Reshaping a three-sided grip on an IrrE-like protein, one change at a time

Target, an IrrE N-terminal-like domain-containing protein from Pseudoalteromonas (possibly one domain of it): MLVIKDFYKQSIITDEQIKAAMAKVPMAHLKGLEYIVYDPSRFFQRSYVNVKPINYKVIGQYNQIPKKFICIHEILHKHEFYHVLYHEIGHHVFNYILTSQQRVSWVNDIYPCSTHFVSQYASKNAQEDFCESYSTFYTRPTDLAKDSKKSAFIRRCMTHSK

Starting binder, an 88-residue helical minibinder: FDLDEFLRELAQELEEAGIEKNFSYLLYPIKENDYDPEDLDAFILFVADQFREEAEQDEESGAAAAQLLADAFIFVSIFRRLLRRFRR

The predicted pose of the binder on its target:
Amino acid sequence: MLVIKDFYKQSIITDEQIKAAMAKVPMAHLKGLEYIVYDPSRFFQRSYVNVKPINYKVIGQYNQIPKKFICIHEILHKHEFYHVLYHEIGHHVFNYILTSQQRVSWVNDIYPCSTHFVSQYASKNAQEDFCESYSTFYTRPTDLAKDSKKSAFIRRCMTHSK
Amino acid sequence: FDLDEFLRELAQELEEAGIEKNFSYLLYPIKENDYDPEDLDAFILFVADQFREEAEQDEESGAAAAQLLADAFIFVSIFRRLLRRFRR
């Protein structure tokens, strides 16, 4: 059961709004995802064994091991929150839900032949392109439609997952 | 523990095995999250379990899918061997 944690610590987005946003996602895509947590102190970015600086540019994070959960570090605007939320769900889908053949197809056949990226960040690498495309399906679907191969791939992910 | 050197040597061994193209995407989360050796152990266990489950569920997916999964276990084998070496 997916758990929503600590969002009461801010007033821009409510638990009900998060639940409504999650309800748009196929249930199969949420398999194994344990919680979504508001983490403004960036606790999950720190490692006391290897001291590393906090990256204030990172607004959301998907954790895969040992537990699968999403961190949201900063909420300034609702529209950006939804984009970040669906982007992090995209990491879960890409790494845990897609089959190996689906991942290889995206990495080797879709991303390298891209004629259009939904954002500058999508061009960073194949996984980020998938996550940005996944989020754009929900937040800016007309922008995703500009790349028919990516749009078709994402739509198949949404309908094939029972 | 030198994560950058580990990843560099891992990528090189995957290239020599002819599977780097199909599995290099697995390395991006490791570097982005700056995994320590315990995280790497947990990572490879979860990845191996995922490949095993996929193989059990998709027996009739054809020869190409079976070959991809066989190569995935080669990836796991290389990863584990290198991790043991780097932790010494």

The binder sat on a surface built from the target's helices and loops. One region ran from Phe94 through Ser100, Arg103 and Val104 to Asn108, mixing greasy, polar and charged side chains. Beside it lay loops holding Asn50, Lys52, Gln64 and Ile65, and a third patch lay around Lys124 and Gln127.

In the starting model, the binder's second helix placed Tyr25 against the target's Phe94, Arg103 and Val107, while Lys21 and Asn22 reached Val104 and Asn108. On the third helix, Gln50 hydrogen-bonded to the backbone of Asn95 and Tyr96, and Glu54 bonded to Ser100. Leu68, on the fourth helix, lay against Ser100, Gln101 and Val104. The binder's Tyr35 and Ala42 covered Ile65.

Every structure here is a prediction, and the verdicts on binding come from scoring those predicted interfaces, not from an experiment. Each step altered the template, meaning the best design so far.

The first step combined F51L and L68Q. Per the model, the pair probably lowered affinity for the target. Phe51 had only grazed Ser100 and Arg103, while Leu68 had a fuller contact with Ser100, Gln101 and Val104. Neither new side chain was placed reliably. Losing a greasy side chain beside Val104 may have hurt, but the pair can't be separated here. The template stayed as it was.

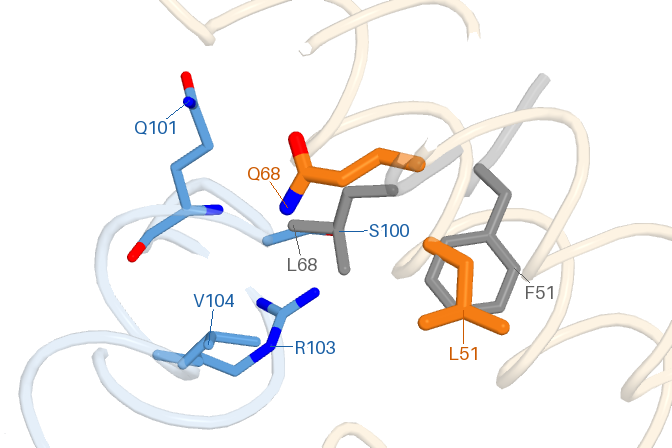
Close-up of F51L and L68Q near the target's Ser100, Gln101, Arg103 and Val104, laid onto the earlier pose, with old side chains gray, new ones orange and target residues blue. In every panel, a dashed line is a polar contact in that particular model; a bond that most other predictions lack is treated as absent in the text.

Next came A42Q with V47E, both on the third helix. Outcome of A42Q plus V47E: predicted to destabilize the complex with the target. Ala42 had rested on Ile65, whereas Val47 had no steady contact with the target. The model gave no trustworthy position for either replacement, so the contacts could not say which change was responsible. The template was kept.

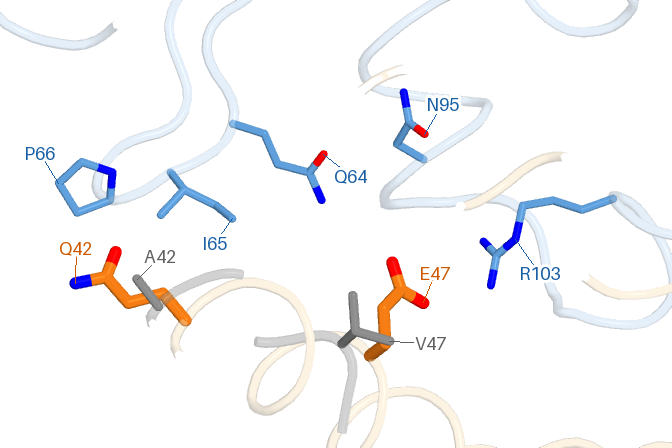
Close-up of A42Q and V47E with the target's Gln64, Ile65, Pro66, Asn95 and Arg103.

The third step was L68E alone. The short version for L68E: likely worse binding. It replaced the leucine that lay against Ser100, Gln101 and Val104 with a charged side chain, whose own position was uncertain. A plausible reason is that a negative charge is a poor substitute for a greasy contact with Val104. The template did not change.

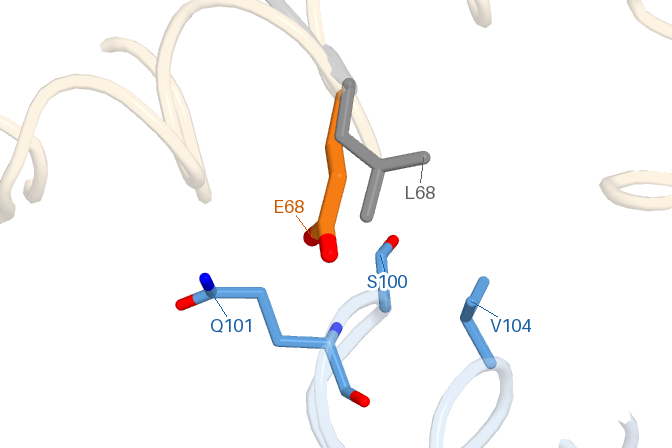
Close-up of L68E, laid onto the earlier pose, with the target's Ser100, Gln101 and Val104.

V47E was then tried by itself. Per the model, V47E probably lowered affinity for the target. Val47 had touched nothing steadily on the target, and Glu47 could not be placed with confidence, so interface contacts don't explain the loss. The result does show that this change was predicted to be harmful without A42Q beside it. The template stood.

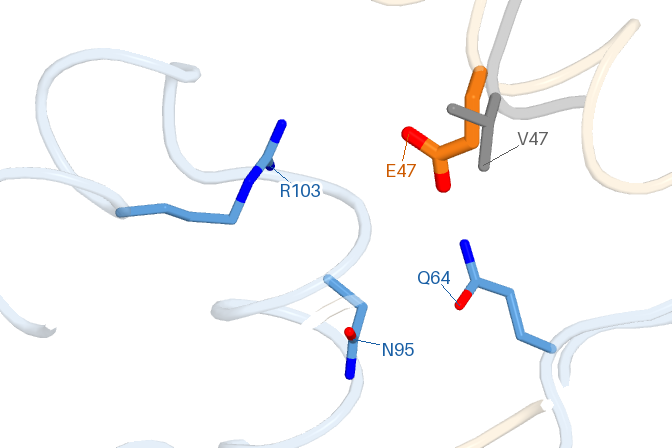
Close-up of V47E with the target's Gln64, Asn95 and Arg103.

Step five was D34N, in the loop between the second and third helices. Outcome of D34N: predicted to leave the complex about unchanged. Asp34 had brushed Asn50 and Lys52; Asn34 settled more fully against Lys52. The neighboring Asn33 gained a hydrogen bond to Gln61, but Ala42 lost its contact with Ile65. These gains and losses may have offset each other. The change was not carried forward.

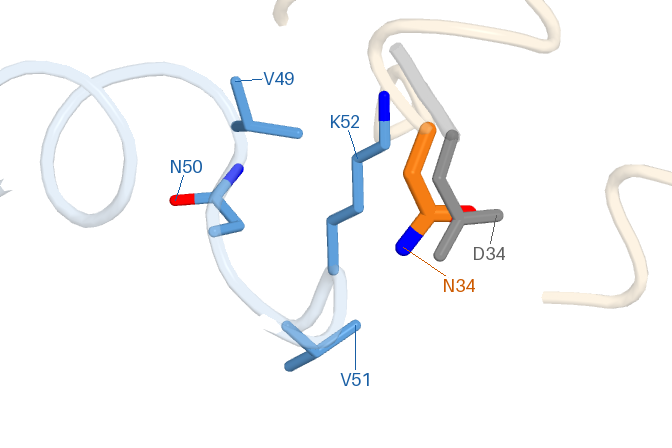
Close-up of D34N with the target's Val49, Asn50, Val51 and Lys52.

F46A followed, on the third helix. The short version for F46A: likely worse binding. Phe46 had only skimmed Ile65, and the position of Ala46 was uncertain. Alanine offers far less greasy surface, which may be part of the reason, though so light a contact leaves much unexplained. The template kept its phenylalanine.

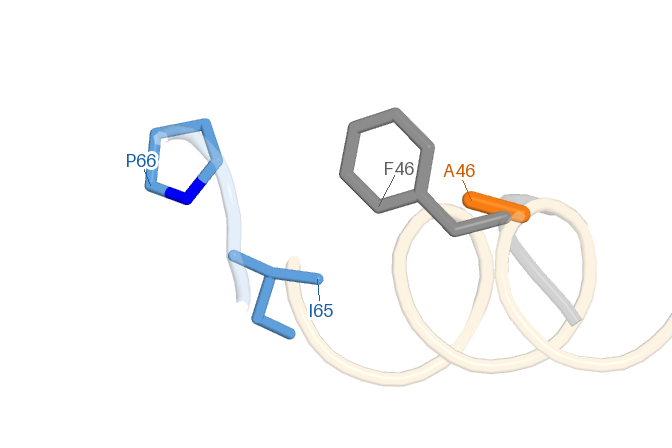
Close-up of F46A, laid onto the earlier pose, with the target's Ile65 and Pro66.

Step seven paired Q50L with E53R, also on the third helix. Per the model, the pair probably boosted affinity for the target, and by a large margin. Gln50 had hydrogen-bonded to the backbone of Asn95 and Tyr96; Leu50 instead lay against Tyr96. Glu53 had made no steady contact, while Arg53 both covered Tyr96 and hydrogen-bonded to its backbone. The likely gain was a broader hold on Tyr96, with credit shared between the two. Both changes entered the template.

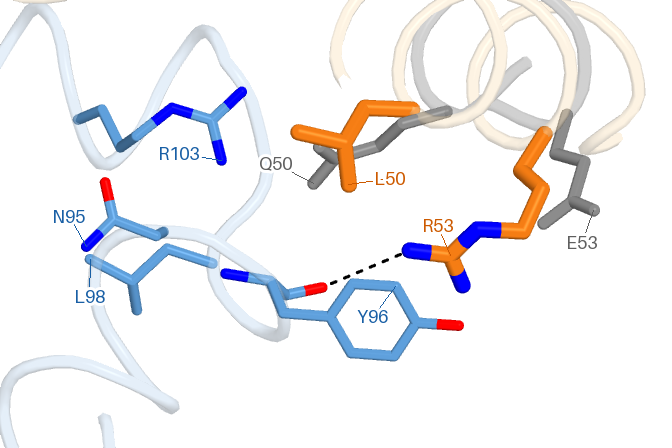
Close-up of Q50L and E53R with the target's Asn95, Tyr96, Leu98 and Arg103.

On this new template came Y25W, in the second helix. Outcome of Y25W: predicted to stabilize the complex with the target. Tyr25 had contacted Phe94, Arg103 and Val107, with a hydrogen bond to Arg103. Trp25 gave up that bond and Val107 but kept Phe94 and Arg103 and added Asn95. The larger aromatic surface may have outweighed the losses, which included Asn22's bond to Asn108 and some of Leu68's packing. Trp25 was carried forward.

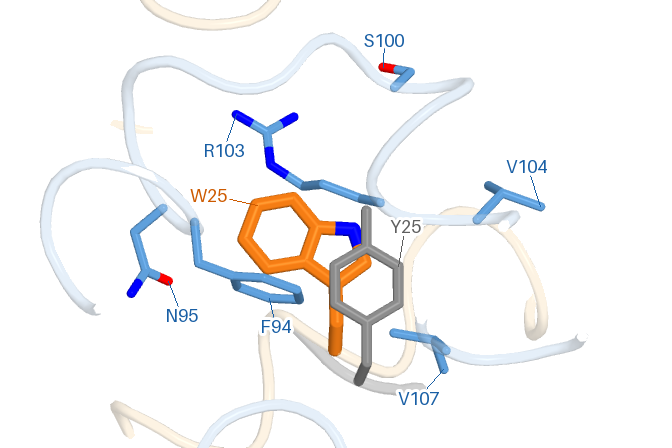
Close-up of Y25W with the target's Phe94, Asn95, Ser100, Arg103, Val104 and Val107.

Q57K was next, further along the third helix. The short version for Q57K: likely far worse binding. Gln57 had no steady contact with the target, and Lys57 had no reliable position. The contacts offer no explanation for such a large predicted drop. The template was unaltered.

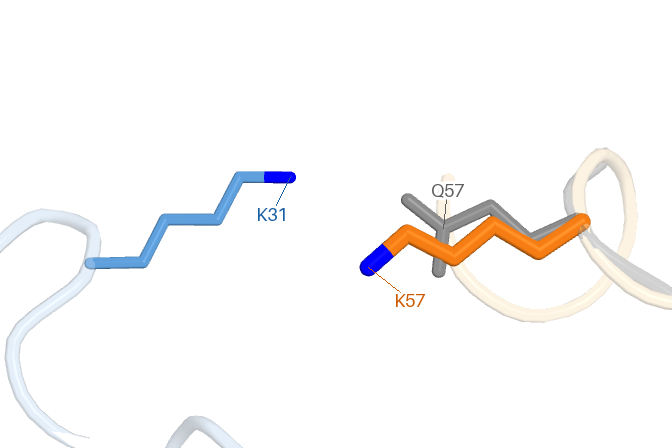
Close-up of Q57K, laid onto the earlier pose, with the target's Lys31.

L68I returned to the fourth helix. Per the model, L68I probably did not alter affinity for the target to any real degree. In this template Leu68 only grazed Ser100, while Ile68 packed against Ser100 and Val104. Meanwhile Trp25 lost Asn95 and Phe43 lost Ile65. Swapping one greasy side chain for another of the same size plausibly changed little overall. Leucine remained in the template.

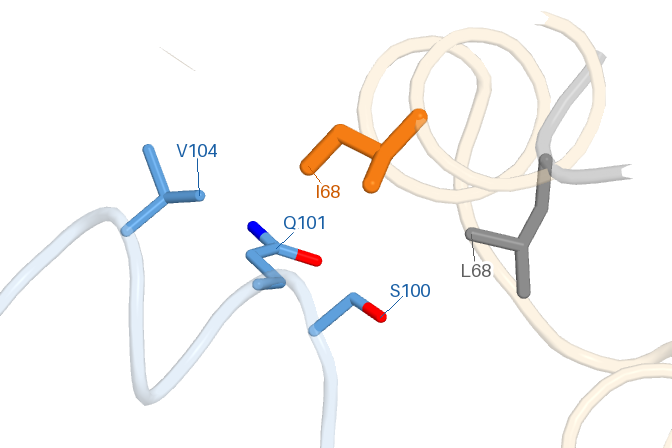
Close-up of L68I with the target's Ser100, Gln101 and Val104.

P29A came next, in the second helix. Outcome of P29A: predicted to destabilize the complex severely. Pro29 had lightly touched Gln64, Asn95 and Gln127, and Ala29 was not placed with confidence. Contacts that slight don't account for the size of the fall. Proline is more rigid than alanine, so the binder's own shape may have been involved. Pro29 stayed.

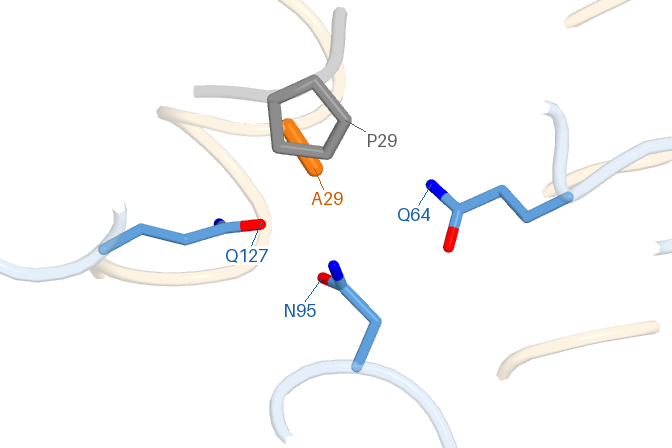
Close-up of P29A with the target's Gln64, Asn95 and Gln127.

E32D kept the charge but shortened the side chain. The short version for E32D: likely far worse binding. Both Glu32 and Asp32 formed a salt bridge with the target's Lys124, but Asp32 also sat near Glu128, a like charge. Tyr28 lost its hydrogen bond and packing with that same Glu128. Repulsion between the two acids may have contributed, even though Asn22 and Leu68 gained contacts elsewhere. Glu32 stayed in place.

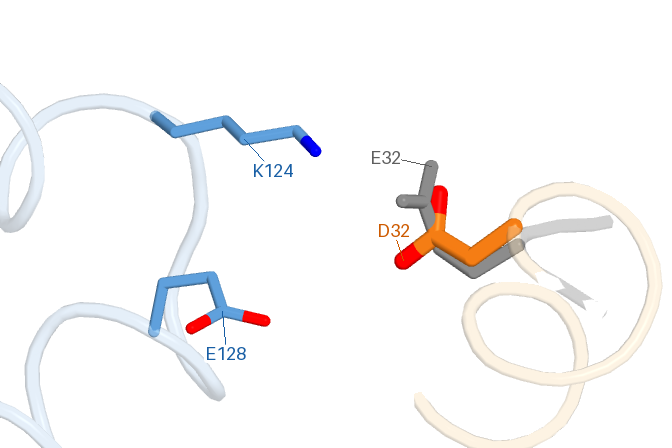
Close-up of E32D with the target's Lys124 and Glu128.

D34N was then tried on the newer template, together with A64R. Per the model, the pair probably did not alter affinity for the target. Asp34 had brushed Asn50; the backbone of Asn34 now hydrogen-bonded to Lys52. Arg64 merely grazed Gln101, where Ala64 had made no steady contact. Trp25 lost Asn95 and Phe43 lost Ile65, which may have canceled the small gains. Neither change was kept.

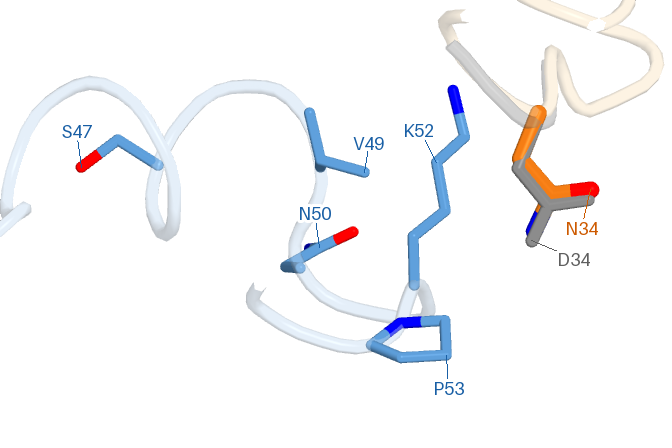
Close-up of D34N with the target's Ser47, Val49, Asn50, Lys52 and Pro53.

D39Q and F46H were introduced together on the third helix. Outcome of D39Q plus F46H: predicted to stabilize the complex with the target. Asp39 had only skimmed Ile65, while Gln39 hydrogen-bonded to Asn50 and to the backbone of Tyr48. Phe46 had packed on Gln64, Ile65, Lys68 and Tyr96; His46 kept Ile65 and Tyr96 and hydrogen-bonded to Gln64. Polar side chains that still offered some packing seem to suit this mixed surface, but the pair shares the credit. Both joined the template.

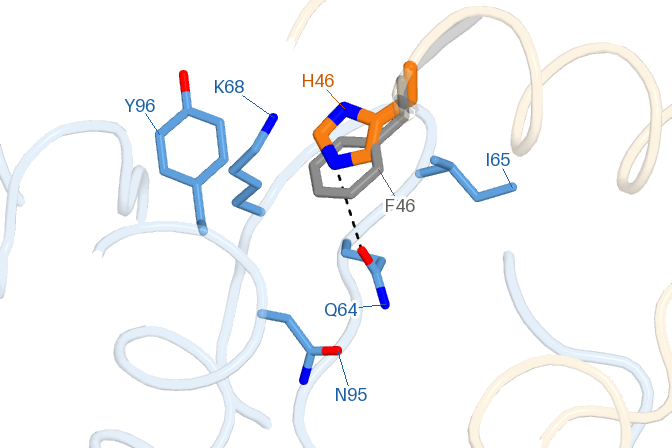
Close-up of F46H with the target's Gln64, Ile65, Lys68, Asn95 and Tyr96.

Y35W enlarged an aromatic side chain in the loop. The short version for Y35W: likely far worse binding. Tyr35 and Trp35 both packed on Ile65, so the direct contact survived. Around it, Tyr28 lost its contacts with Glu128 and Asn33 lost Val49. The bulkier ring may have disturbed its neighbors, though that is only an inference. Tyr35 was retained.

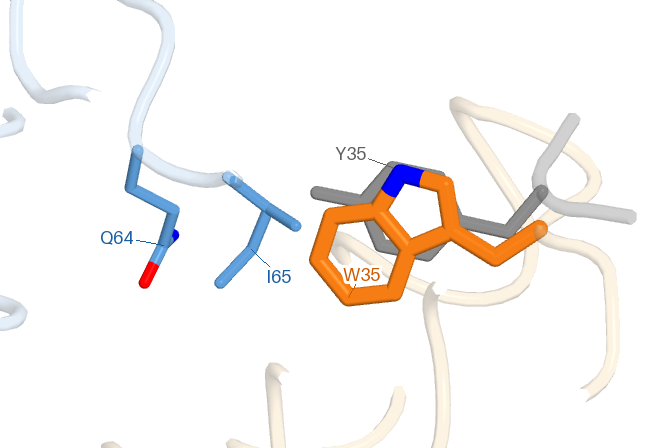
Close-up of Y35W with the target's Gln64 and Ile65.

D34N appeared again, now with A42Q. Per the model, the pair probably boosted affinity for the target. Asp34 had brushed Asn50. Asn34 packed against it and formed hydrogen bonds through both its backbone and its side chain, the latter to Asn50's backbone. Gln42 only skimmed Ile65 and Pro66, much as Ala42 had skimmed Ile65. The new bonds to Asn50 are a plausible source of the gain, but A42Q can't be ruled out. Both changes became part of the template.

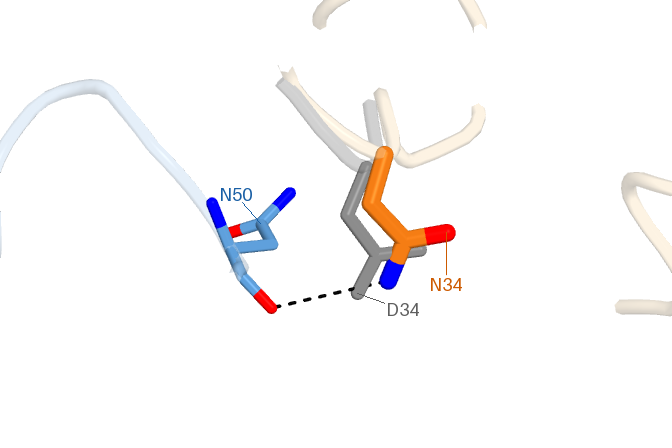
Close-up of D34N with the target's Asn50.

Y28Q was combined with L50Q. Outcome of Y28Q plus L50Q: predicted to destabilize the complex severely. Tyr28 had packed on Gln127, while Gln28 only grazed Asn125. Gln50 still packed on Tyr96 and hydrogen-bonded to the backbone of Asn95. Loss of the aromatic surface at position 28 may have mattered, but the pair was not split. Asn34 and His46 also lost hydrogen bonds to Asn50 and Gln64. The template held.

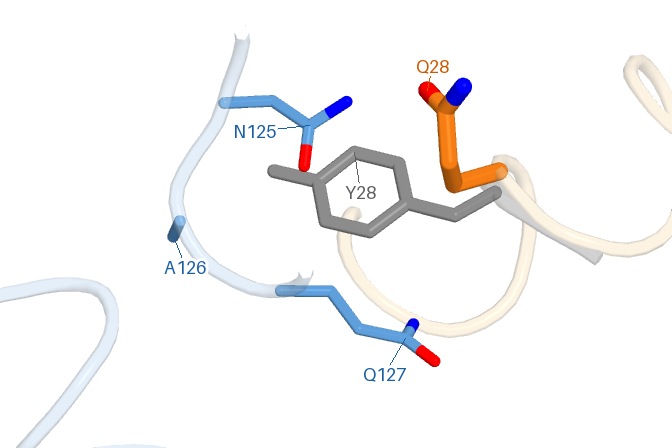
Close-up of Y28Q with the target's Asn125, Ala126 and Gln127.

That made the template from the D34N and A42Q step the overall best, predicted to bind far better than the start. It carries Y25W, D34N, D39Q, A42Q, F46H, Q50L and E53R: FDLDEFLRELAQELEEAGIEKNFSWLLYPIKENNYDPEQLDQFILHVADLFRREAEQDEESGAAAAQLLADAFIFVSIFRRLLRRFRR

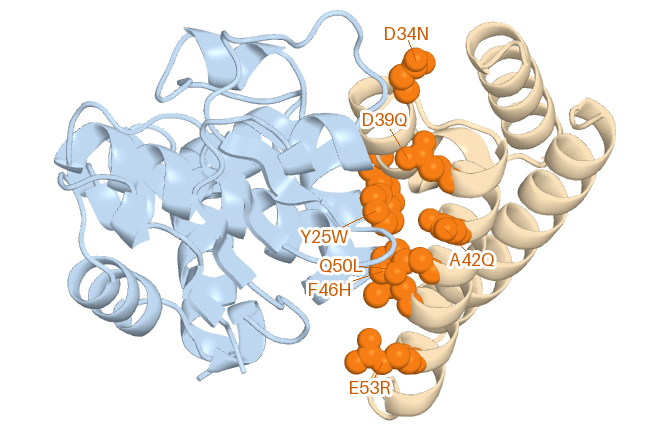
The whole final complex, with the target in pale blue, the binder in pale orange and the side chains that differ from the start as orange spheres.

What does this target want from a binder? The predictions favor a broad aromatic at position 25 against Phe94 and Arg103, and a greasy residue at 68 near Val104. Leucine and isoleucine scored about alike there, glutamate did worse, and glutamine did worse when paired with F51L. Around Tyr96, Leu50 and Arg53 were favored as a pair. Glu54, never varied, held Ser100 throughout the design's history, while Lys21 and Asn22 served Asn108.

Along the loops, the predictions favor neutral polar groups that can hydrogen-bond: Gln39 and Asn34 toward Asn50, and His46 toward Gln64. Asn34 helped only alongside A42Q, and Gln39 and His46 were tested only together. Tyr35 is best left as tyrosine over Ile65, and Tyr28 is probably worth keeping near Gln127. The predictions also advise against E32D, P29A, V47E and Q57K; for the last two, the contacts give no reason, a reminder that a position can matter without touching the target.